# Interface edits in a minibinder against a DUF4440 domain-containing protein

The target is a DUF4440 domain-containing protein from Actinomycetes.

Target sequence: MSTTHPDDAEIRSVYAEYLAGWNARSGARISAVLTDDGDVIGFDGSAAHGRLQIAADMRRLFADHQTPAYVGVVRSVRTVAEDVAVVHAVAGMVDVGSDRLDPALHAVHTAVVVKDGRRWKISVLTATPARYHGRPAAVAALTAELEAAR

Starting binder: MSEEEKYEELKEELFRFLRRLGQLSEEEIEKEIREIFKDLKSARKFFDRLIEKNKGNPRRVKDLEELFEAIKKGNYPVMKFLGFKILMAFFSE

The predicted pose of the binder on its target:
Amino acid sequence: MSTTHPDDAEIRSVYAEYLAGWNARSGARISAVLTDDGDVIGFDGSAAHGRLQIAADMRRLFADHQTPAYVGVVRSVRTVAEDVAVVHAVAGMVDVGSDRLDPALHAVHTAVVVKDGRRWKISVLTATPARYHGRPAAVAALTAELEAAR
Amino acid sequence: MSEEEKYEELKEELFRFLRRLGQLSEEEIEKEIREIFKDLKSARKFFDRLIEKNKGNPRRVKDLEELFEAIKKGNYPVMKFLGFKILMAFFSE
Repeated sequence: MSTTHPDDAEIRSVYAEYLAGWNARSGARISAVLTDDGDVIGFDGSAAHGRLQIAADMRRLFADHQTPAYVGVVRSVRTVAEDVAVVHAVAGMVDVGSDRLDPALHAVHTAVVVKDGRRWKISVLTATPARYHGRPAAVAALTAELEAAR
Repeated sequence: MSEEEKYEELKEELFRFLRRLGQLSEEEIEKEIREIFKDLKSARKFFDRLIEKNKGNPRRVKDLEELFEAIKKGNYPVMKFLGFKILMAFFSE
């Protein structure tokens, strides 16, 4: 059953704003799109819990380390309920001092987004490494998809 | 045990730690770091050798130096981020 949500554009933009917050190196922008009890599960399986704690961790990371920039492409938005959707996206990163995507940093992002009052926010964001080890054609295709979105 | 064998053993322990880092609490992280390196002098010596073996890759050298500094300072957000980045780079070869 096709379940395009009436708020599809807003849901997509919540995910895009998360990446924009990272690229701006702004913990405040990142936390603004998270629910108060939101989770971010990183590439390494580490879980950060809570909007305020995530903001603090991001501020420490950005203050102490140069970070690669995200490029992301939303592949689908699946409606689970009136106030719950799942965003499937692919993402890649351009490392500091490079002008090219680094295939070692490719990921599939899954975001559970919920309507919190009038606004959609991310309740859970998880990143799964998209290395496609031993499958260079799949890596090249993903890199091309991400390059087209730069 | 030769110095080469000690180095390889520590490298295996470090990379095993990096693979688990995302699942560890801050207390567990500190405990495991002490079990791997015993003290900062041992850690410095190991990282110097690891960096030397990677001198042909300036970005990796910089990431390894910053990982050591994050371990030294107990900077868990940086340690987790760099640990993952380094792990992925080594396994993408």

All structures and binding outcomes here are computed predictions, untested by experiment.

## 1. E66A+F91Y

Should the binder carry E66A+F91Y, its predicted affinity rises. In binder helix 4, A66 gives up the glutamate's hydrogen bond to target H65 and only grazes that residue. In helix 5, F91 brushes target R131 and H133, whereas Y91 makes a backbone hydrogen bond to R131. Binder G74 also gains a backbone hydrogen bond to target R60. Neither edit can take sole credit, and both enter the parent sequence, the base for further edits.

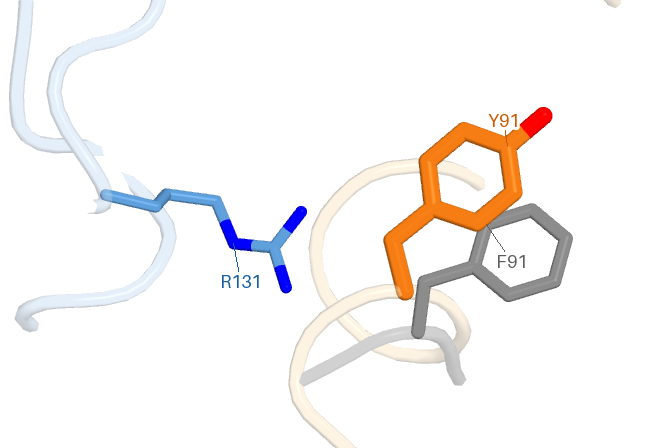
F91Y beside target R131, with the old side chain gray, the new one orange and target residues blue. Dashes in these pictures mark polar contacts in a single prediction; a bond that most other predictions lack is treated as absent in the text.

## 2. N75D+P77V

If we introduce N75D+P77V, we see far looser predicted binding. In the parent sequence, loop residue N75 hydrogen-bonds to target D64, and P77 in helix 5 rests against target D57, R60 and L61. The variant cannot be placed reliably on the target, and this pair alone cannot tell us which edit is responsible. Both are dropped.

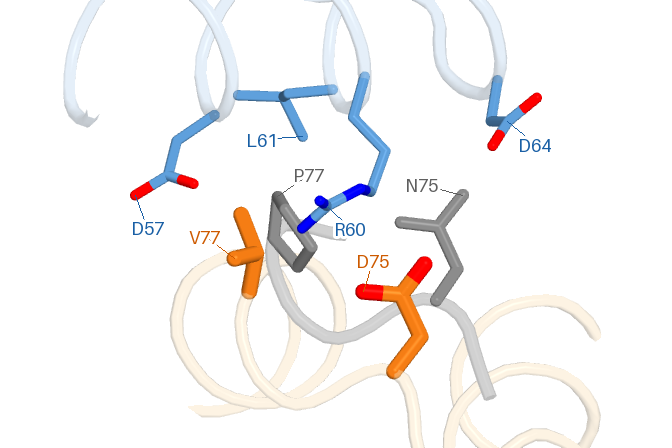
N75D+P77V with target D57, R60, L61 and D64.

## 3. F84W

With F84W in place, modelled binding is about the same as for the parent sequence. Binder F84, in helix 5, lies against target F43 and L105. Tryptophan keeps only F43, and binder P77 loses touch with target L61. The larger ring may make up for those losses, but it brings no net benefit, so F84 stays.

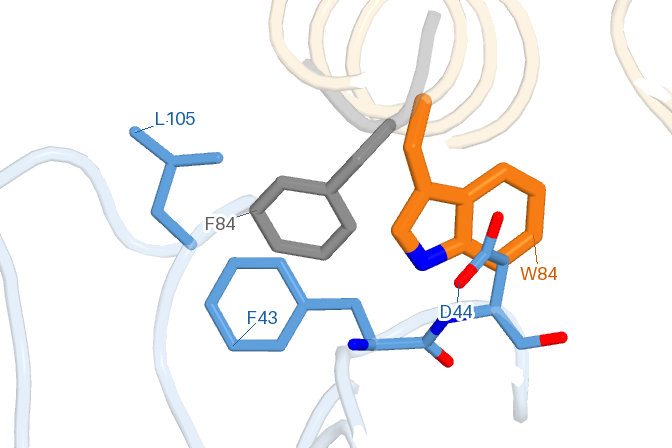
F84W with target F43, D44 and L105.

## 4. M88L

The M88L variant is predicted to bind less tightly than the parent sequence. From helix 5, M88 reaches target F43, P129 and R131, while leucine reaches only F43. Binder Q23 also loses its hydrogen bond to the backbone of target D44. The shorter, branched leucine probably cannot follow this surface as flexible methionine does. M88 is kept.

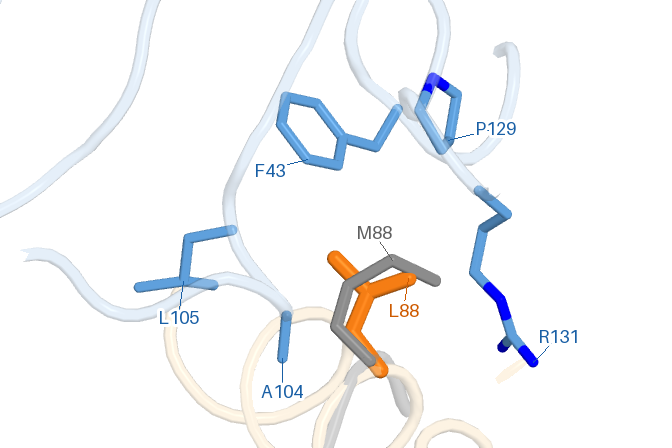
M88L among target F43, A104, L105, P129 and R131.

## 5. N75D

It seems from the prediction that the N75D variant binds far less strongly than the parent sequence. No dependable binding mode emerges, even with binder P77 intact. Asparagine can donate a hydrogen bond to target D64, whereas aspartate has a similar shape but no donor and likely repels that carboxylate. N75 stays.

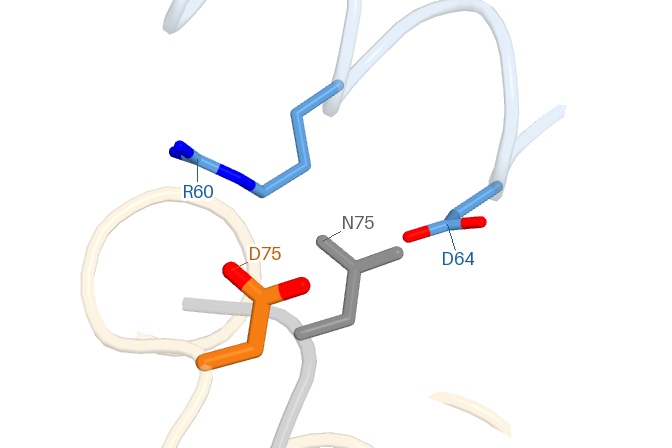
N75D with target R60 and D64.

## 6. V78N

Once V78N is in the sequence, expected affinity is much lower. Binder V78, in helix 5, nestles against target L61 and H65, and the variant has no trustworthy docked structure. Burying a polar amide against leucine plausibly costs hydrogen bonds to water without replacing them. The edit is discarded.

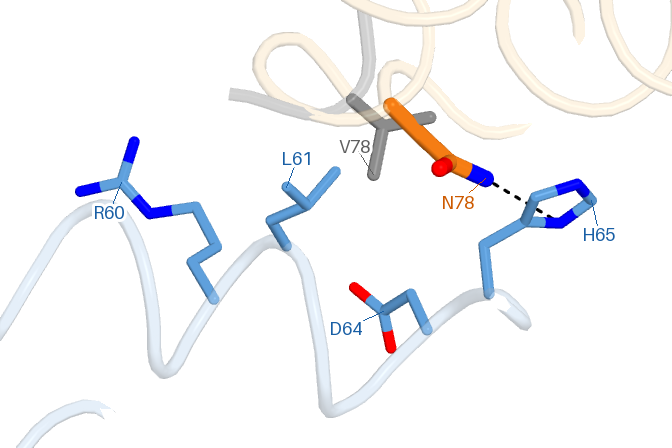
V78N with target R60, L61, D64 and H65.

## 7. N75Q

Should the binder carry N75Q, its computed affinity falls sharply. Glutamine keeps the amide that binder N75 offers target D64, yet the binder's placement becomes uncertain. Taken with N75D, this suggests that the loop needs both the amide and asparagine's shorter reach. N75 again stays.

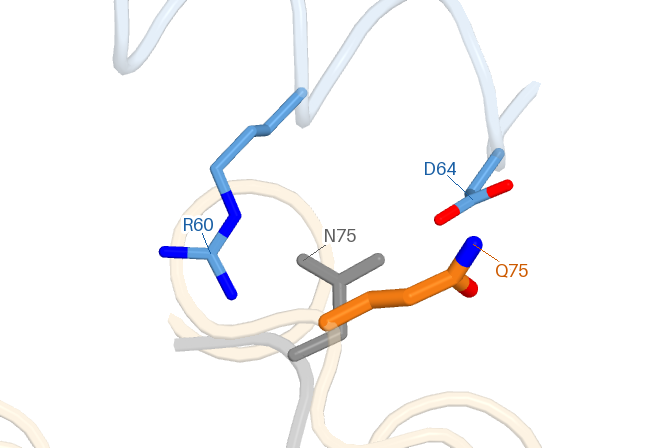
N75Q, overlaid on the parent sequence's pose, with target R60 and D64.

## 8. Y91M

If we introduce Y91M, predicted binding holds steady. Both residues make the backbone hydrogen bond to target R131, so tyrosine's ring and hydroxyl appear dispensable here. With nothing gained, the parent sequence keeps Y91.

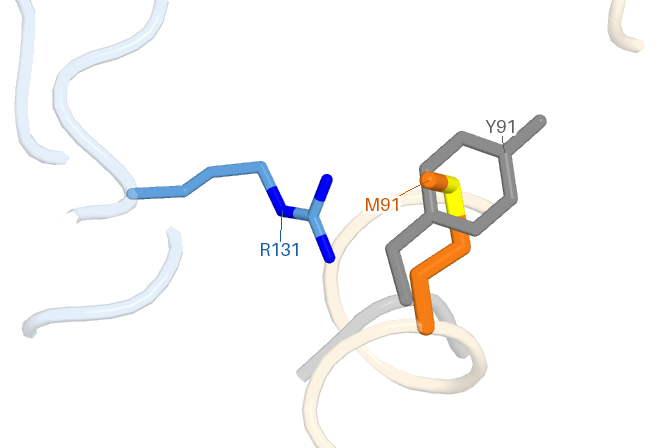
Y91M beside target R131.

## 9. S92A

With S92A in place, modelled binding is far stronger than for the parent sequence. At this end of helix 5, serine and alanine both just skim target A104 and R131, so the contacts do not explain the gain. Alanine's greater preference for helices may contribute. S92A joins the parent sequence.

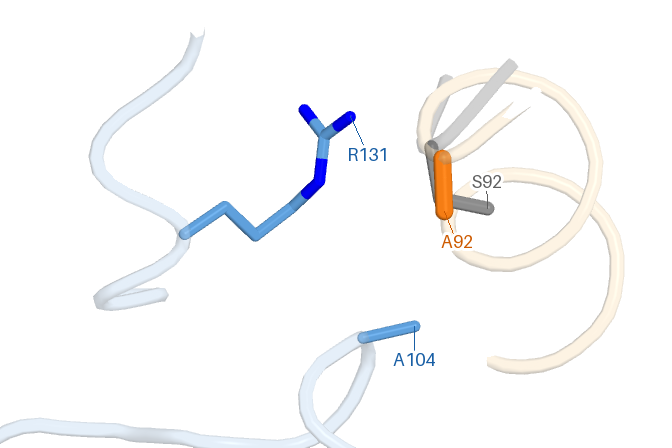
S92A with target A104 and R131.

## 10. K85G

The K85G variant is predicted to bind far less tightly than the parent sequence. Binder K85, in helix 5, forms a salt bridge with target D95 and leans on target L105. Glycine can do neither and may also destabilize the helix, which could explain why no convincing complex is found. K85 is retained.

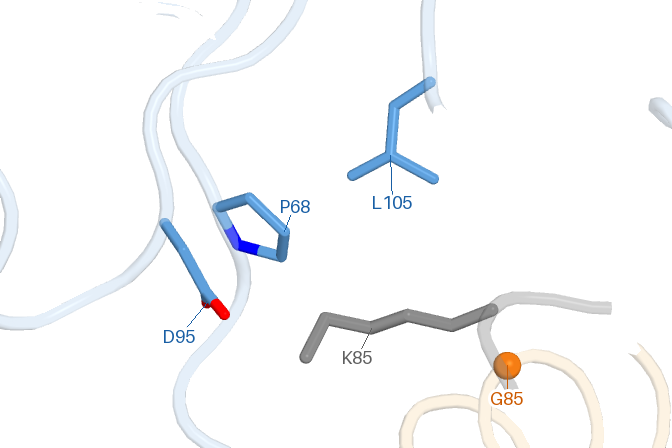
K85G, overlaid on the parent sequence's pose, with target P68, D95 and L105.

## 11. L82Y

It seems that the L82Y variant binds much less strongly than the parent sequence, as modelled. Binder L82, in helix 5, sits against target H65. Tyrosine may be too bulky for that spot, although without a reliable structure for the variant, crowding is only a guess. L82 stays.

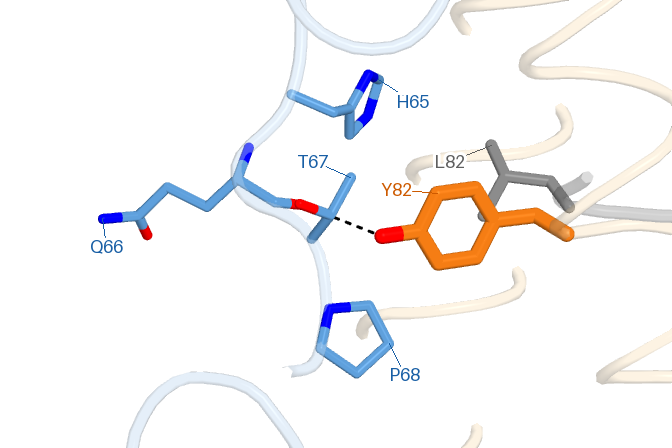
L82Y with target H65, Q66, T67 and P68.

## 12. A66Y

Once A66Y is in the sequence, computed affinity is far lower. Tyrosine presses against target H65, which alanine hardly reaches. Elsewhere, binder M88 loses its contact with target A104, and binder Y91 its backbone hydrogen bond to target R131. The ring may gain its local contact by shifting the binder at the expense of helix 5. A66 is kept.

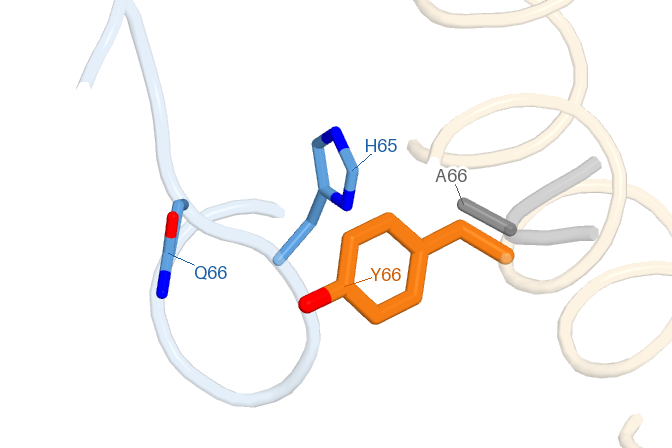
A66Y with target H65 and Q66.

## 13. L82S+M88F

Should the binder carry L82S+M88F, its predicted affinity drops steeply. In the parent sequence, L82 meets target H65, and M88 now meets target A104 and P129. The variant has no well-defined docking position. Serine removes nonpolar surface and phenylalanine adds rigid bulk, so either could be at fault. Neither is carried forward.

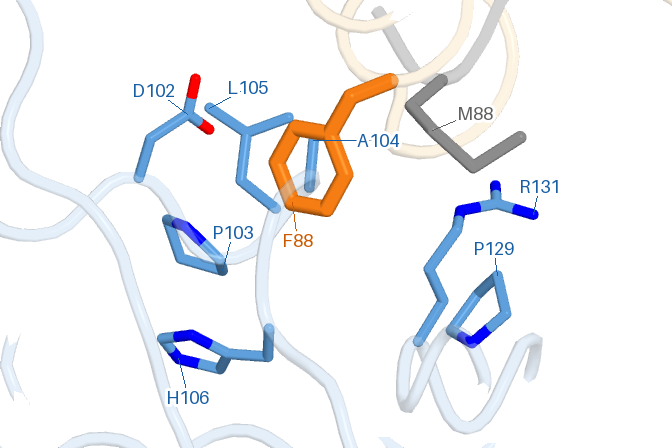
M88F, overlaid on the parent sequence's pose, with target D102 through H106, P129 and R131.

## 14. F84W

If we introduce F84W now that the parent sequence includes S92A, we see far looser modelled binding. Here binder F84 contacts target F43 and P129, and tryptophan keeps only F43. Binder N75 also loses a hydrogen bond to the backbone of target R60, and binder M88 parts from target A104. The same edit is neutral in variant 3, so the S92A background may sit in a way that tolerates less bulk. F84 stays.

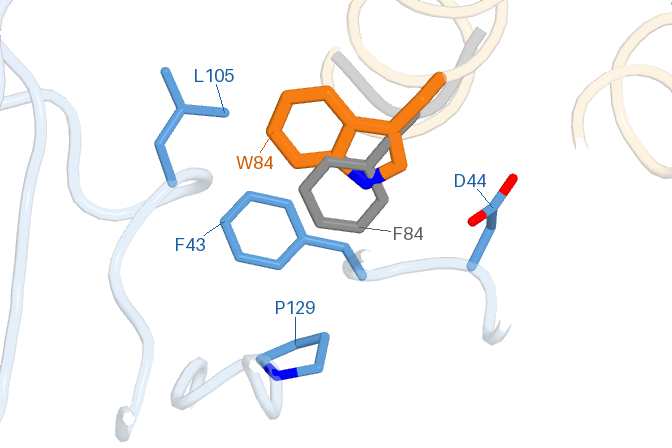
F84W with target F43, D44, L105 and P129.

## 15. A89S

With A89S in place, predicted binding is stronger than for the parent sequence. A89, in helix 5, has no consistent target contact, while serine lightly touches target A104. Binder A92 now settles against A104 too, though binder Y91 loses its backbone hydrogen bond to target R131. The benefit may come indirectly, from a small repositioning of the helix end. A89S is carried forward.

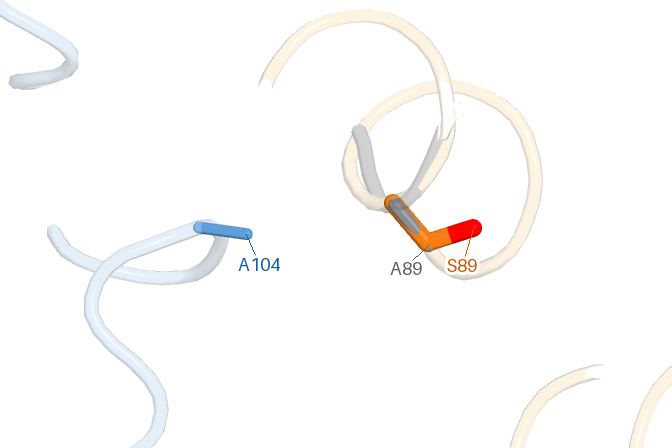
A89S beside target A104.

## 16. Y91W+A92R

The Y91W+A92R variant is expected to bind far less tightly than the parent sequence. Binder W91 still lies against target R131 and adds a backbone hydrogen bond to it, while binder R92 keeps the contact with target A104. Binder D63 is also no longer near the like charge of target D95. These changes look harmless or helpful and do not account for the drop. Neither edit is kept.

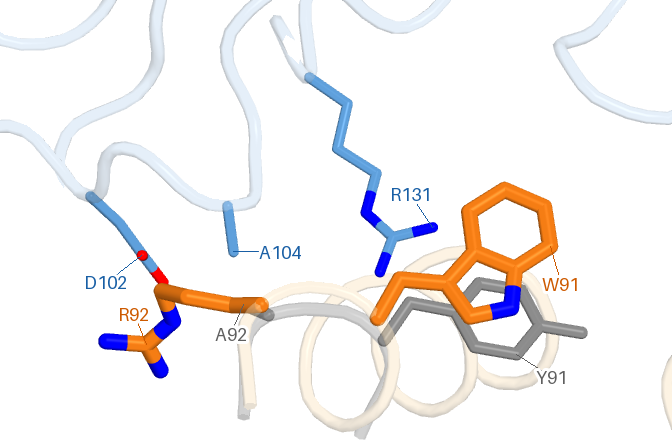
Y91W+A92R with target D102, A104 and R131.

## The final design and what this target wants

The best design is variant 15, carrying E66A+A89S+F91Y+S92A. It is predicted to bind far better than the start, with a confidently modelled interface.

Final binder: MSEEEKYEELKEELFRFLRRLGQLSEEEIEKEIREIFKDLKSARKFFDRLIEKNKGNPRRVKDLEALFEAIKKGNYPVMKFLGFKILMSFYAE

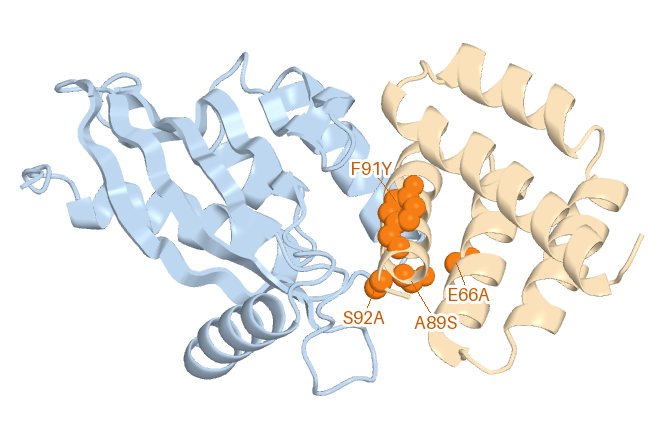
The final complex, with the target pale blue, the binder pale orange and side chains that differ from the start as orange spheres.

The predictions favor a largely nonpolar face on binder helix 5. Binder P77, V78, F81 and L82 cover the target patch around L61 and H65, with F81 also reaching target W22 and P68. Further along, phenylalanine at binder position 84 and flexible methionine at 88 suit the surface formed by target F43, A104 and L105.

They also favor specific polar anchors: asparagine at binder position 75 for target D64 and the R60 backbone, and lysine at 85 for target D95. Near target A104, small binder residues fare best, with serine at 89 and alanine at 92. Binder position 91 accepts tyrosine or methionine.

On the binder, the predictions argue against an acidic or longer residue at 75, a polar amide at 78, glycine at 85, leucine at 88, tyrosine at 66 or 82, and tryptophan at 84 once A92 is present. An added contact does not guarantee better predicted binding, and an edit tolerated in one parent sequence needs checking again in the next.